The target is the RelE protein from an unclassified Candidatus Peregrinibacteria.

Target sequence: MYKIIILKHAQKEASTLPQKDQKRISVAITSLATDPFRGKQMHGDYKGVWTIRVWPYRIMYRIEKEMVTVIVLRVGHRKDVYR

Starting binder: MTKEELIEEVEDYLLAPGFLLGRKDRIDAASEIHEVVKKNGSDLAKKFTEQFNKFKAVAKKVENKKSLEATQLFNDAEDEAVDVLEDFYDELAQ

Here is the predicted structure of the unmutated complex.
Amino acid sequence: MYKIIILKHAQKEASTLPQKDQKRISVAITSLATDPFRGKQMHGDYKGVWTIRVWPYRIMYRIEKEMVTVIVLRVGHRKDVYR
Amino acid sequence: MTKEELIEEVEDYLLAPGFLLGRKDRIDAASEIHEVVKKNGSDLAKKFTEQFNKFKAVAKKVENKKSLEATQLFNDAEDEAVDVLEDFYDELAQ
């Protein structure tokens, strides 16, 4: 299983969401421990970044295979998170 | 069905925690929402039908394969279809 590290700014981003959405985000982040490759791998300026969908939000993360660790970078609305 | 009923149906599908479901349940849910959406006639509804048919084909192709590659093919095809459905919802609910 992968270890989950959530960066402080991603924690802050998640904390701004309604409580019911924070719960949905939490469940989705926890699911990455068993299957971090479920997400979509990004290209271009976001090389090495992955996303999963928790509509209308996205969770952006990196997979550090050597450390068996997922690093959650961003949590935000689908229209805002790629800025 | 009314526009409001269609919005609610699509919203319910998009809110569902698909990441907790197995492949069969995910393709069944997508098939169910496709039956509702395909009647709409808009360009995005037609694009969703196109992407759903591709997802269905991929799902069948990998249905007996449990490799990481097969799982990624399934997930990527699903994700492409759902991206279009999200755009359809945004257009519909404006």

All structures and outcomes here are computed, with each verdict resting on the score of a predicted interface and none on a measurement.

What does N75L do in the binder's fourth helix? It is expected to enhance affinity. The binder's Asn75 lies against the target's Arg38 and hydrogen bonds to its backbone. Leucine gives up that bond and rests on Gly39 and Lys40, further along the same target loop. A plausible reading is that its branched, nonpolar shape fits this surface well enough to outweigh the lost bond. The variant becomes the parent, the design on which further substitutions are made.

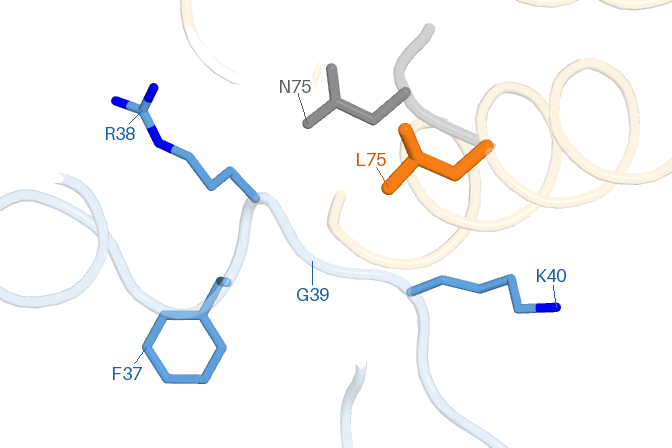
N75L beside the target's Phe37, Arg38, Gly39 and Lys40, with the old side chain in gray, the new one in orange and target residues in blue. In every panel, a dashed line is a polar contact in that particular model; the description keeps to bonds found in a majority of the models.

How does L15K+F19Y+E86D compare? The predicted effect is strongly negative. In the binder's first helix, Lys15 keeps leucine's contact with the target's Trp55 and adds Arg24. In the following loop, Tyr19 trades phenylalanine's contacts with the target's Val27 and Val54 for Ser31 and a hydrogen bond to the Ala28 backbone.

In the fourth helix, Glu86 forms salt bridges with the target's Arg53, Arg58 and Arg78. The shorter Asp86 hydrogen bonds to Trp55 but, of those arginines, holds only Arg78. The binder's Asp87 and Asp90 also let go of Arg78, although Asp79 picks up Arg58. This disturbed charge network may explain the drop, but the substitutions cannot be judged separately.

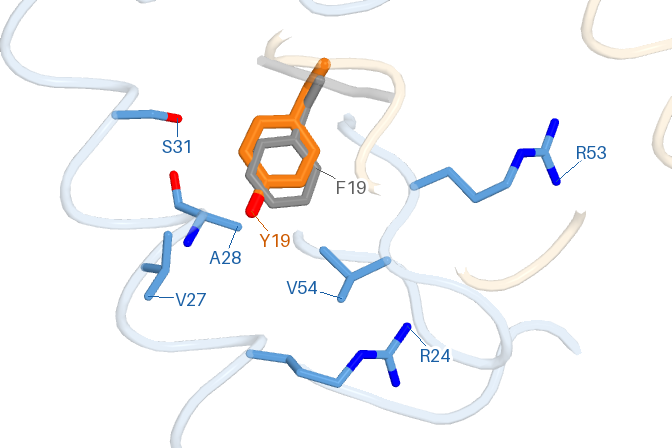
F19Y with the target's Arg24, Val27, Ala28, Ser31, Arg53 and Val54.

What about L14S+L15F+D79L? This variant is far inferior by the score, and no reliable binding arrangement emerges. In the parent, Leu14 and Leu15 both lie against the target's Trp55, while Asp79 in the fourth helix pairs with its Lys40 and Arg53. Serine offers less nonpolar surface, phenylalanine needs more room, and leucine cannot form a salt bridge. Any of these could contribute.

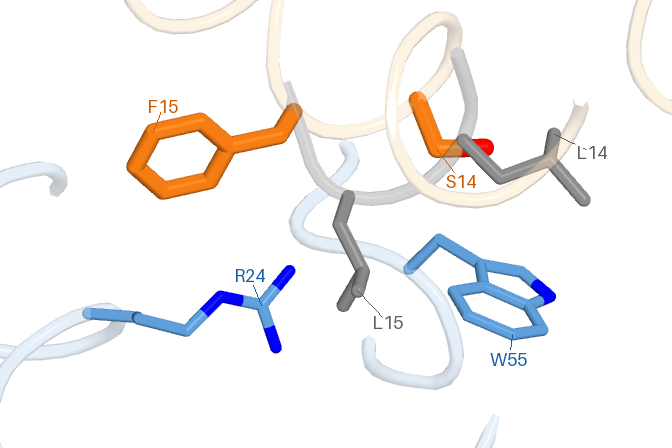
L15F and L14S laid onto the parent's pose, near the target's Arg24 and Trp55.

Does D76S make a difference? Yes, its predicted effect is positive. The binder's Asp76, in the fourth helix, only grazes the target's Lys40, and serine does the same, so the contacts do not explain the gain. It does suggest that an acid near a target lysine is not automatically useful. Ser76 joins Leu75 in the parent.

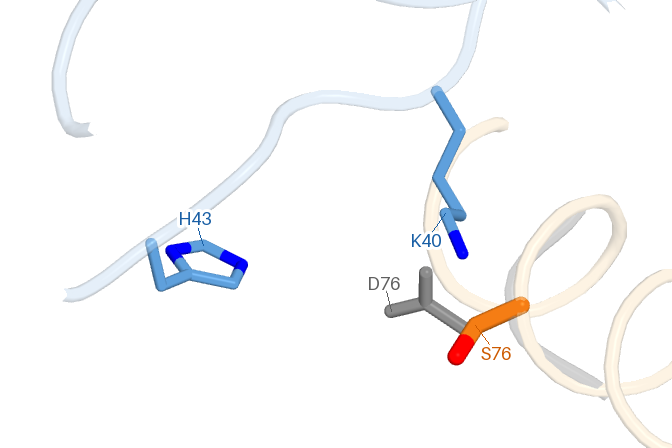
D76S near the target's Lys40 and His43.

What happens with Q72S+V82Y+D87Q, all in the fourth helix? The step is expected to reduce affinity sharply, and the model cannot place the binder with confidence. The parent's Gln72 hydrogen bonds to the backbone of the target's Gly39 and Gln41 and lies along Lys40 and Gln41, a span serine is probably too short to cover. Tyrosine adds bulk where Val82 meets the target's Arg53, and Gln87 lacks the charge that pairs Asp87 with Arg78. Their individual costs are unknown.

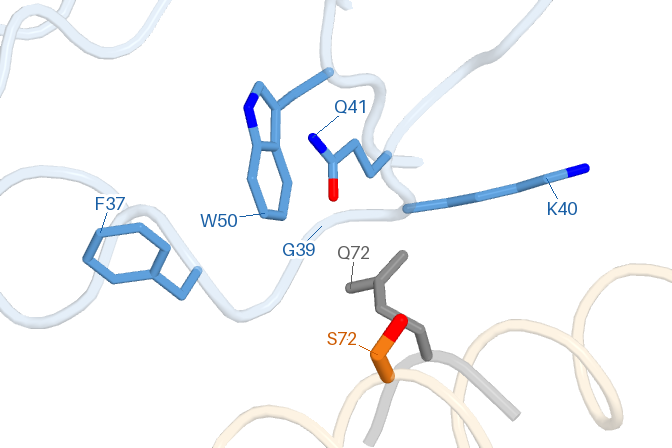
Q72S with the target's Phe37, Gly39, Lys40, Gln41 and Trp50.

And Q72D+D83Q+D90Y, on the same helix? It too scores far below the parent, with no dependable pose. Aspartate at 72 is shorter than glutamine and cannot donate side-chain hydrogen bonds to the target's backbone. The other substitutions remove acids: the binder's Asp83 pairs with the target's Arg53 and Arg58, and Asp90 with Arg78 and Lys79. Neutral side chains probably suit this basic patch poorly, though the change at 72 could also be responsible.

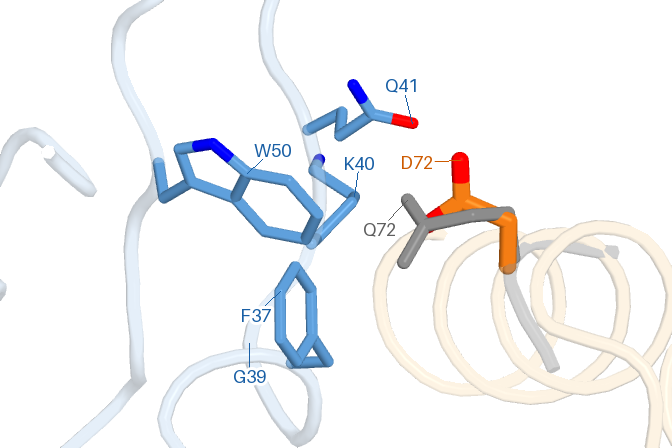
Q72D laid onto the parent's pose, beside the target's Phe37, Gly39, Lys40, Gln41 and Trp50.

How does the binder respond to L68T? Predicted affinity is essentially unchanged. Leu68, early in the fourth helix, sits against the target's aromatic Phe37 and Trp50, whereas the smaller threonine merely brushes Gln41. That hydrophobic contact looks useful but apparently adds little. The parent keeps its leucine.

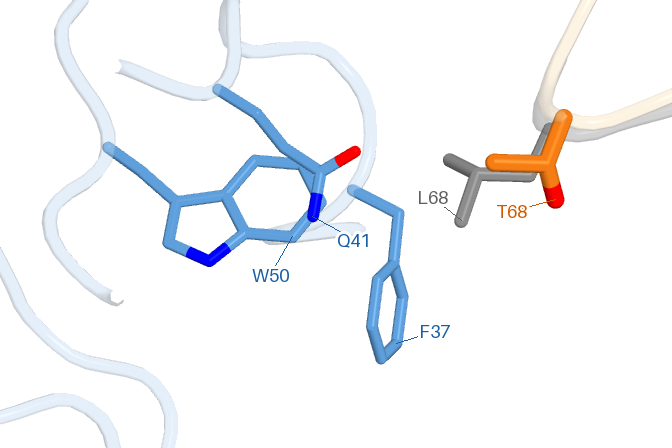
L68T near the target's Phe37, Gln41 and Trp50.

Where does F19E+L68F+E86Q lead? The predicted effect is heavily negative, and the complex has no trustworthy arrangement. The binder's Phe19 normally rests on the target's Val27, Ala28 and Val54, a nonpolar surface that should be a poor home for glutamate. Gln86 keeps the length of Glu86 but loses the charge that draws the target's arginines. Phe68 puts a larger ring where leucine meets Phe37 and Trp50. The first two are the likelier causes on chemical grounds, but neither is isolated.

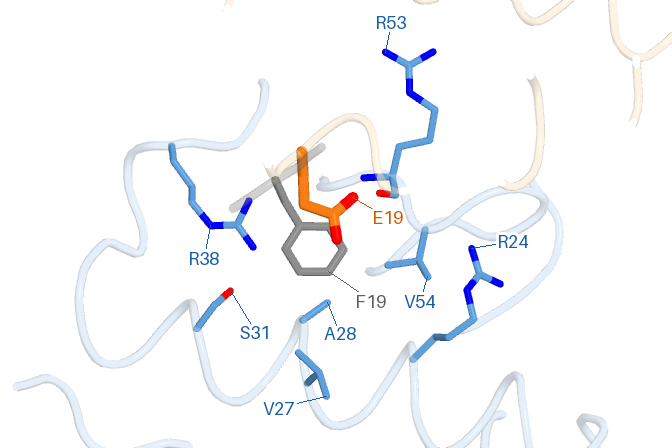
F19E with the target's Arg24, Val27, Ala28, Ser31, Arg38, Arg53 and Val54.

What comes of L14E+D79L+D87H? It is expected to reduce affinity greatly, and the binder's placement is again uncertain. Glutamate puts a charge where Leu14 meets the target's Trp55. Leu79 forfeits the acid that pairs with the target's Lys40 and Arg53, and the mostly neutral histidine is an unlikely stand-in for Asp87 opposite Arg78. Both variants containing D79L fare badly, but both also alter Leu14, so the cause stays open.

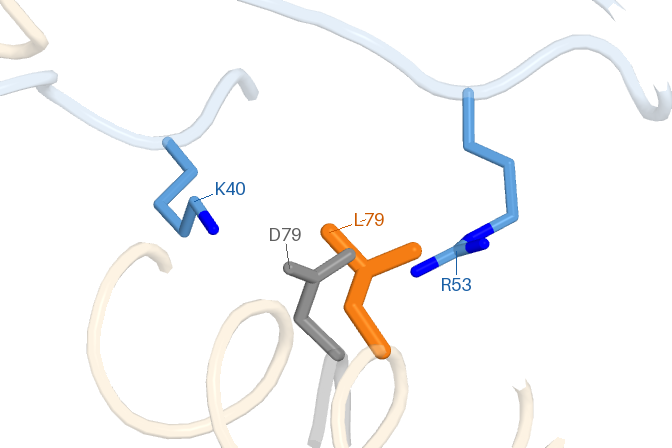
D79L laid onto the parent's pose, next to the target's Lys40 and Arg53.

How does L75M fare on its own? It is inferior by the score. In the current parent, Leu75 lies against the target's Gly39, and methionine does likewise, so no lost partner accounts for the decline. Perhaps the flexible, unbranched chain fits the loop less snugly than leucine.

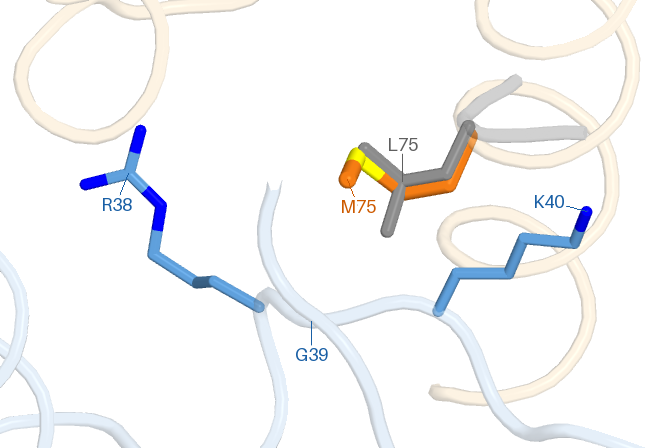
L75M beside the target's Arg38, Gly39 and Lys40.

What is the effect of D87E, which lengthens an acid by one carbon? It is expected to reduce affinity. The binder's Asp87 forms a salt bridge with the target's Arg78, while Glu87 finds no lasting partner. Since the charge is the same, the likely issue is geometry, with aspartate placing its carboxylate where the arginine can use it.

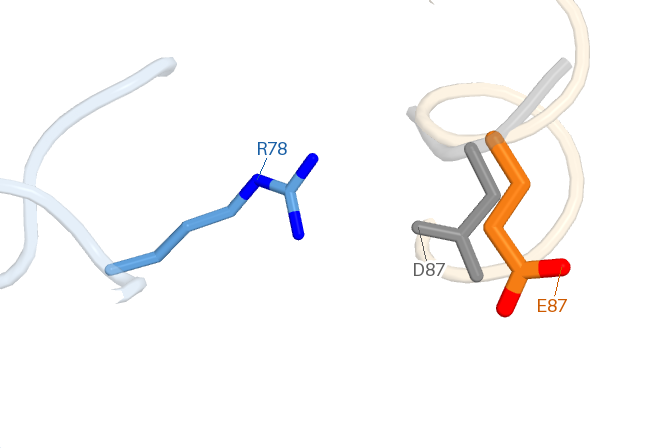
D87E with the target's Arg78.

What does an aromatic ring do in L75Y? The predicted effect is negative. Tyrosine leans on the target's Arg38 in place of Gly39, and the surroundings shift. The binder's Gln72 loses contact with Lys40, its Leu21 gains a backbone hydrogen bond to Arg38, and its Arg26 comes close to that same positive charge. The ring may be too bulky to sit here without disturbing its neighbors. Leucine scores above asparagine, methionine and tyrosine at this position, and it stays.

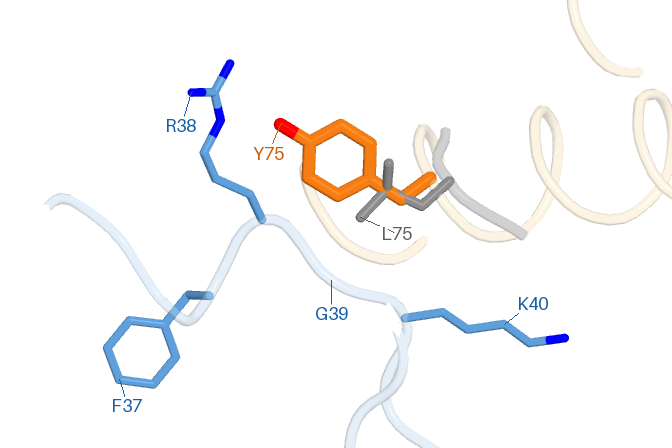
L75Y against the target's Phe37, Arg38, Gly39 and Lys40.

What if L68G removes a side chain altogether? The predicted effect is neutral. Glycine keeps none of the contact that the binder's Leu68 makes with the target's Phe37 and Trp50. Together with the threonine result, this suggests that the interface depends little on this side chain. The parent is unchanged.

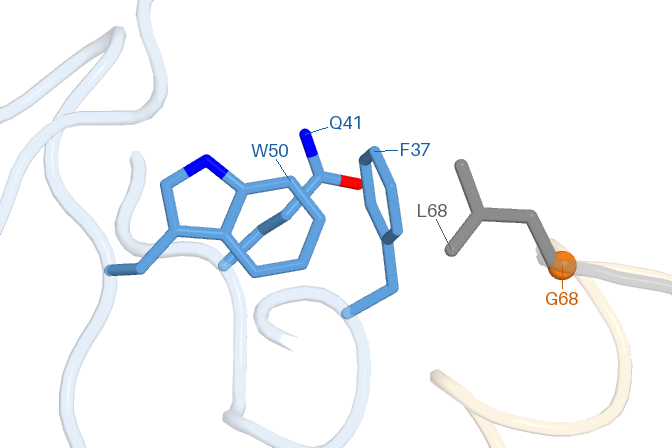
L68G near the target's Phe37, Gln41 and Trp50.

How does E86I play out? It is expected to reduce affinity severely, leaving no credible pose. The binder's Glu86 lies against the target's Trp55 and Arg78 while pairing with Arg53, Arg58 and Arg78. Isoleucine could offer nonpolar contact, but nothing to balance those clustered positive charges. As a lone substitution, it shows how much the prediction depends on this position.

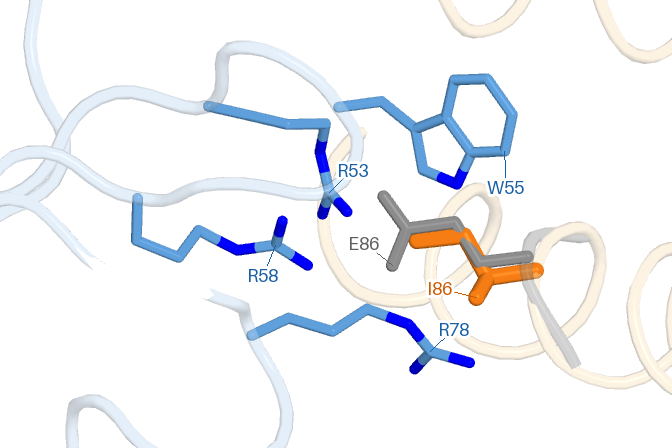
E86I laid onto the parent's pose, among the target's Arg53, Trp55, Arg58 and Arg78.

And E86W, at the same position? It is also far inferior by the score, with no convincing placement of the binder. Tryptophan can in principle stack with arginine or another tryptophan, but it is bulky and uncharged. With the aspartate and glutamine variants also scoring very poorly, albeit alongside other changes, the site appears to need both glutamate's charge and its reach.

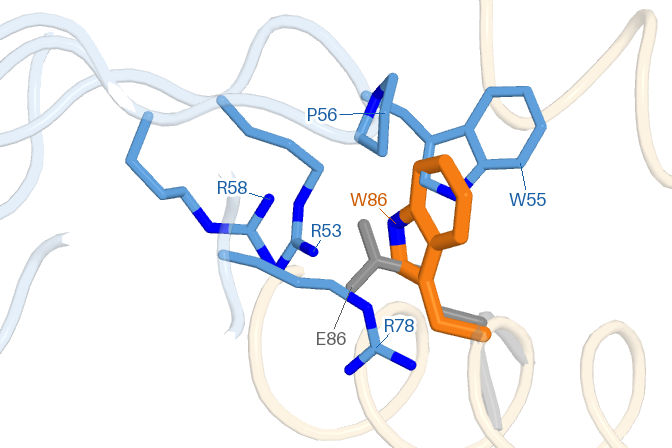
E86W laid onto the parent's pose, with the target's Arg53, Trp55, Pro56, Arg58 and Arg78.

What does L14F bring to the first helix? Its predicted effect is negative. Phenylalanine still touches the target's Trp55, as leucine does, but the binder's Glu11 loses its own contact with that ring, and the distant Leu68 leaves Phe37. The latter loss probably matters little, given the earlier steps at 68. The larger side chain may instead upset the fit around Trp55.

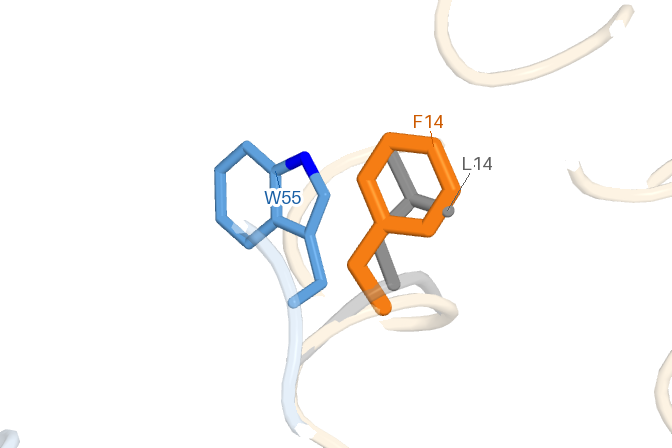
L14F against the target's Trp55.

How does T71R+L73R+V82L, in the fourth helix, measure up? It is expected to enhance affinity. The binder's Thr71 scarcely reaches the target's Phe37, but Arg71 forms a salt bridge with Asp35, hydrogen bonds to the Phe37 backbone and lies along Arg38. Position 73 makes no sustained target contact as either residue, and Leu82 rests on Arg53 just as valine does.

Elsewhere, the binder's Phe19 exchanges the target's Val54 for Ser31 and Ile52, and Leu75 slips away from Gly39. Arg71, long enough to reach an acid on this largely basic face, is the most visible explanation, though it is not tested alone. All three substitutions are kept.

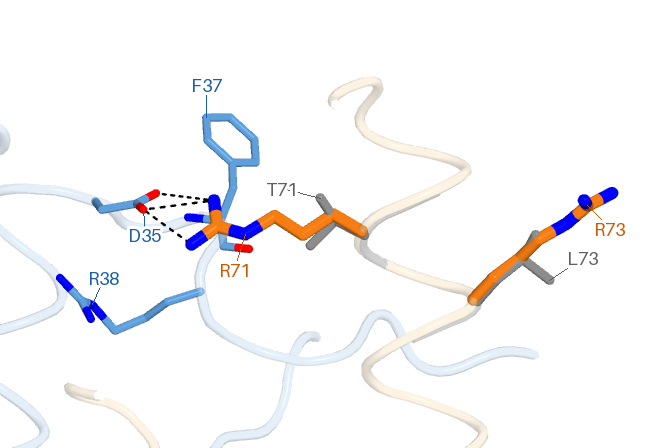
T71R and L73R, shown with the target's Asp35, Phe37 and Arg38.

The best design of the run therefore carries T71R+L73R+N75L+D76S+V82L. It is far superior to the starting binder by the score, and its interface is predicted with confidence.

Final binder: MTKEELIEEVEDYLLAPGFLLGRKDRIDAASEIHEVVKKNGSDLAKKFTEQFNKFKAVAKKVENKKSLEARQRFLSAEDEALDVLEDFYDELAQ

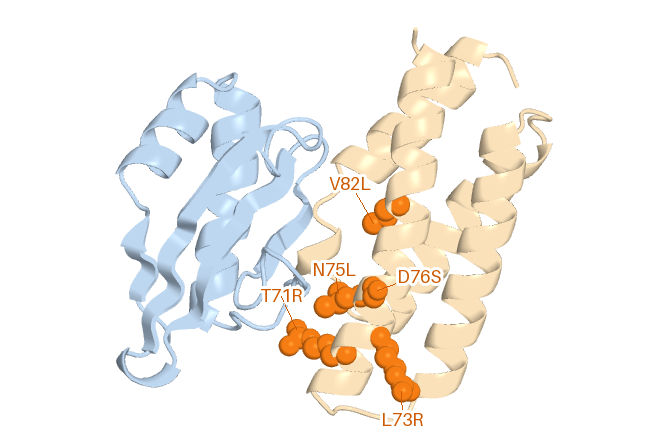
The whole final complex, with the target in pale blue, the binder in pale orange and side chains that differ from the start as orange spheres.

So what does this RelE want from a binder? Above all, the predictions favor an acidic helix face opposite the target's Lys40, Arg53, Arg58, Arg78 and Lys79. The clearest cases are glutamate at binder position 86, where nonpolar replacements are very costly, and aspartate at 87, where even glutamate scores lower. Asp79, Asp83 and Asp90 complete the network and look worth keeping, though they are only changed in combinations.

The predictions also favor nonpolar contact around the target's Trp55, supplied by the binder's Leu14 and Leu15 with help from Glu11 and Tyr89, and they prefer leucine to phenylalanine at 14. Phe19 covers the patch around the target's Val27 and Ala28, and Leu82 rests on Arg53.

Along the target loop from Asp35 to Gln41, the favored design uses the long, polar Arg71 and Gln72 to reach backbone groups, with the arginine also pairing with Asp35. Leucine is preferred at 75 and serine at 76, for reasons the contacts leave unclear, while position 68 tolerates much smaller residues. The things to avoid, by these predictions, are neutralizing or resizing the paired acids, adding aromatic bulk at 14 or 75, and assuming that every visible contact contributes to binding.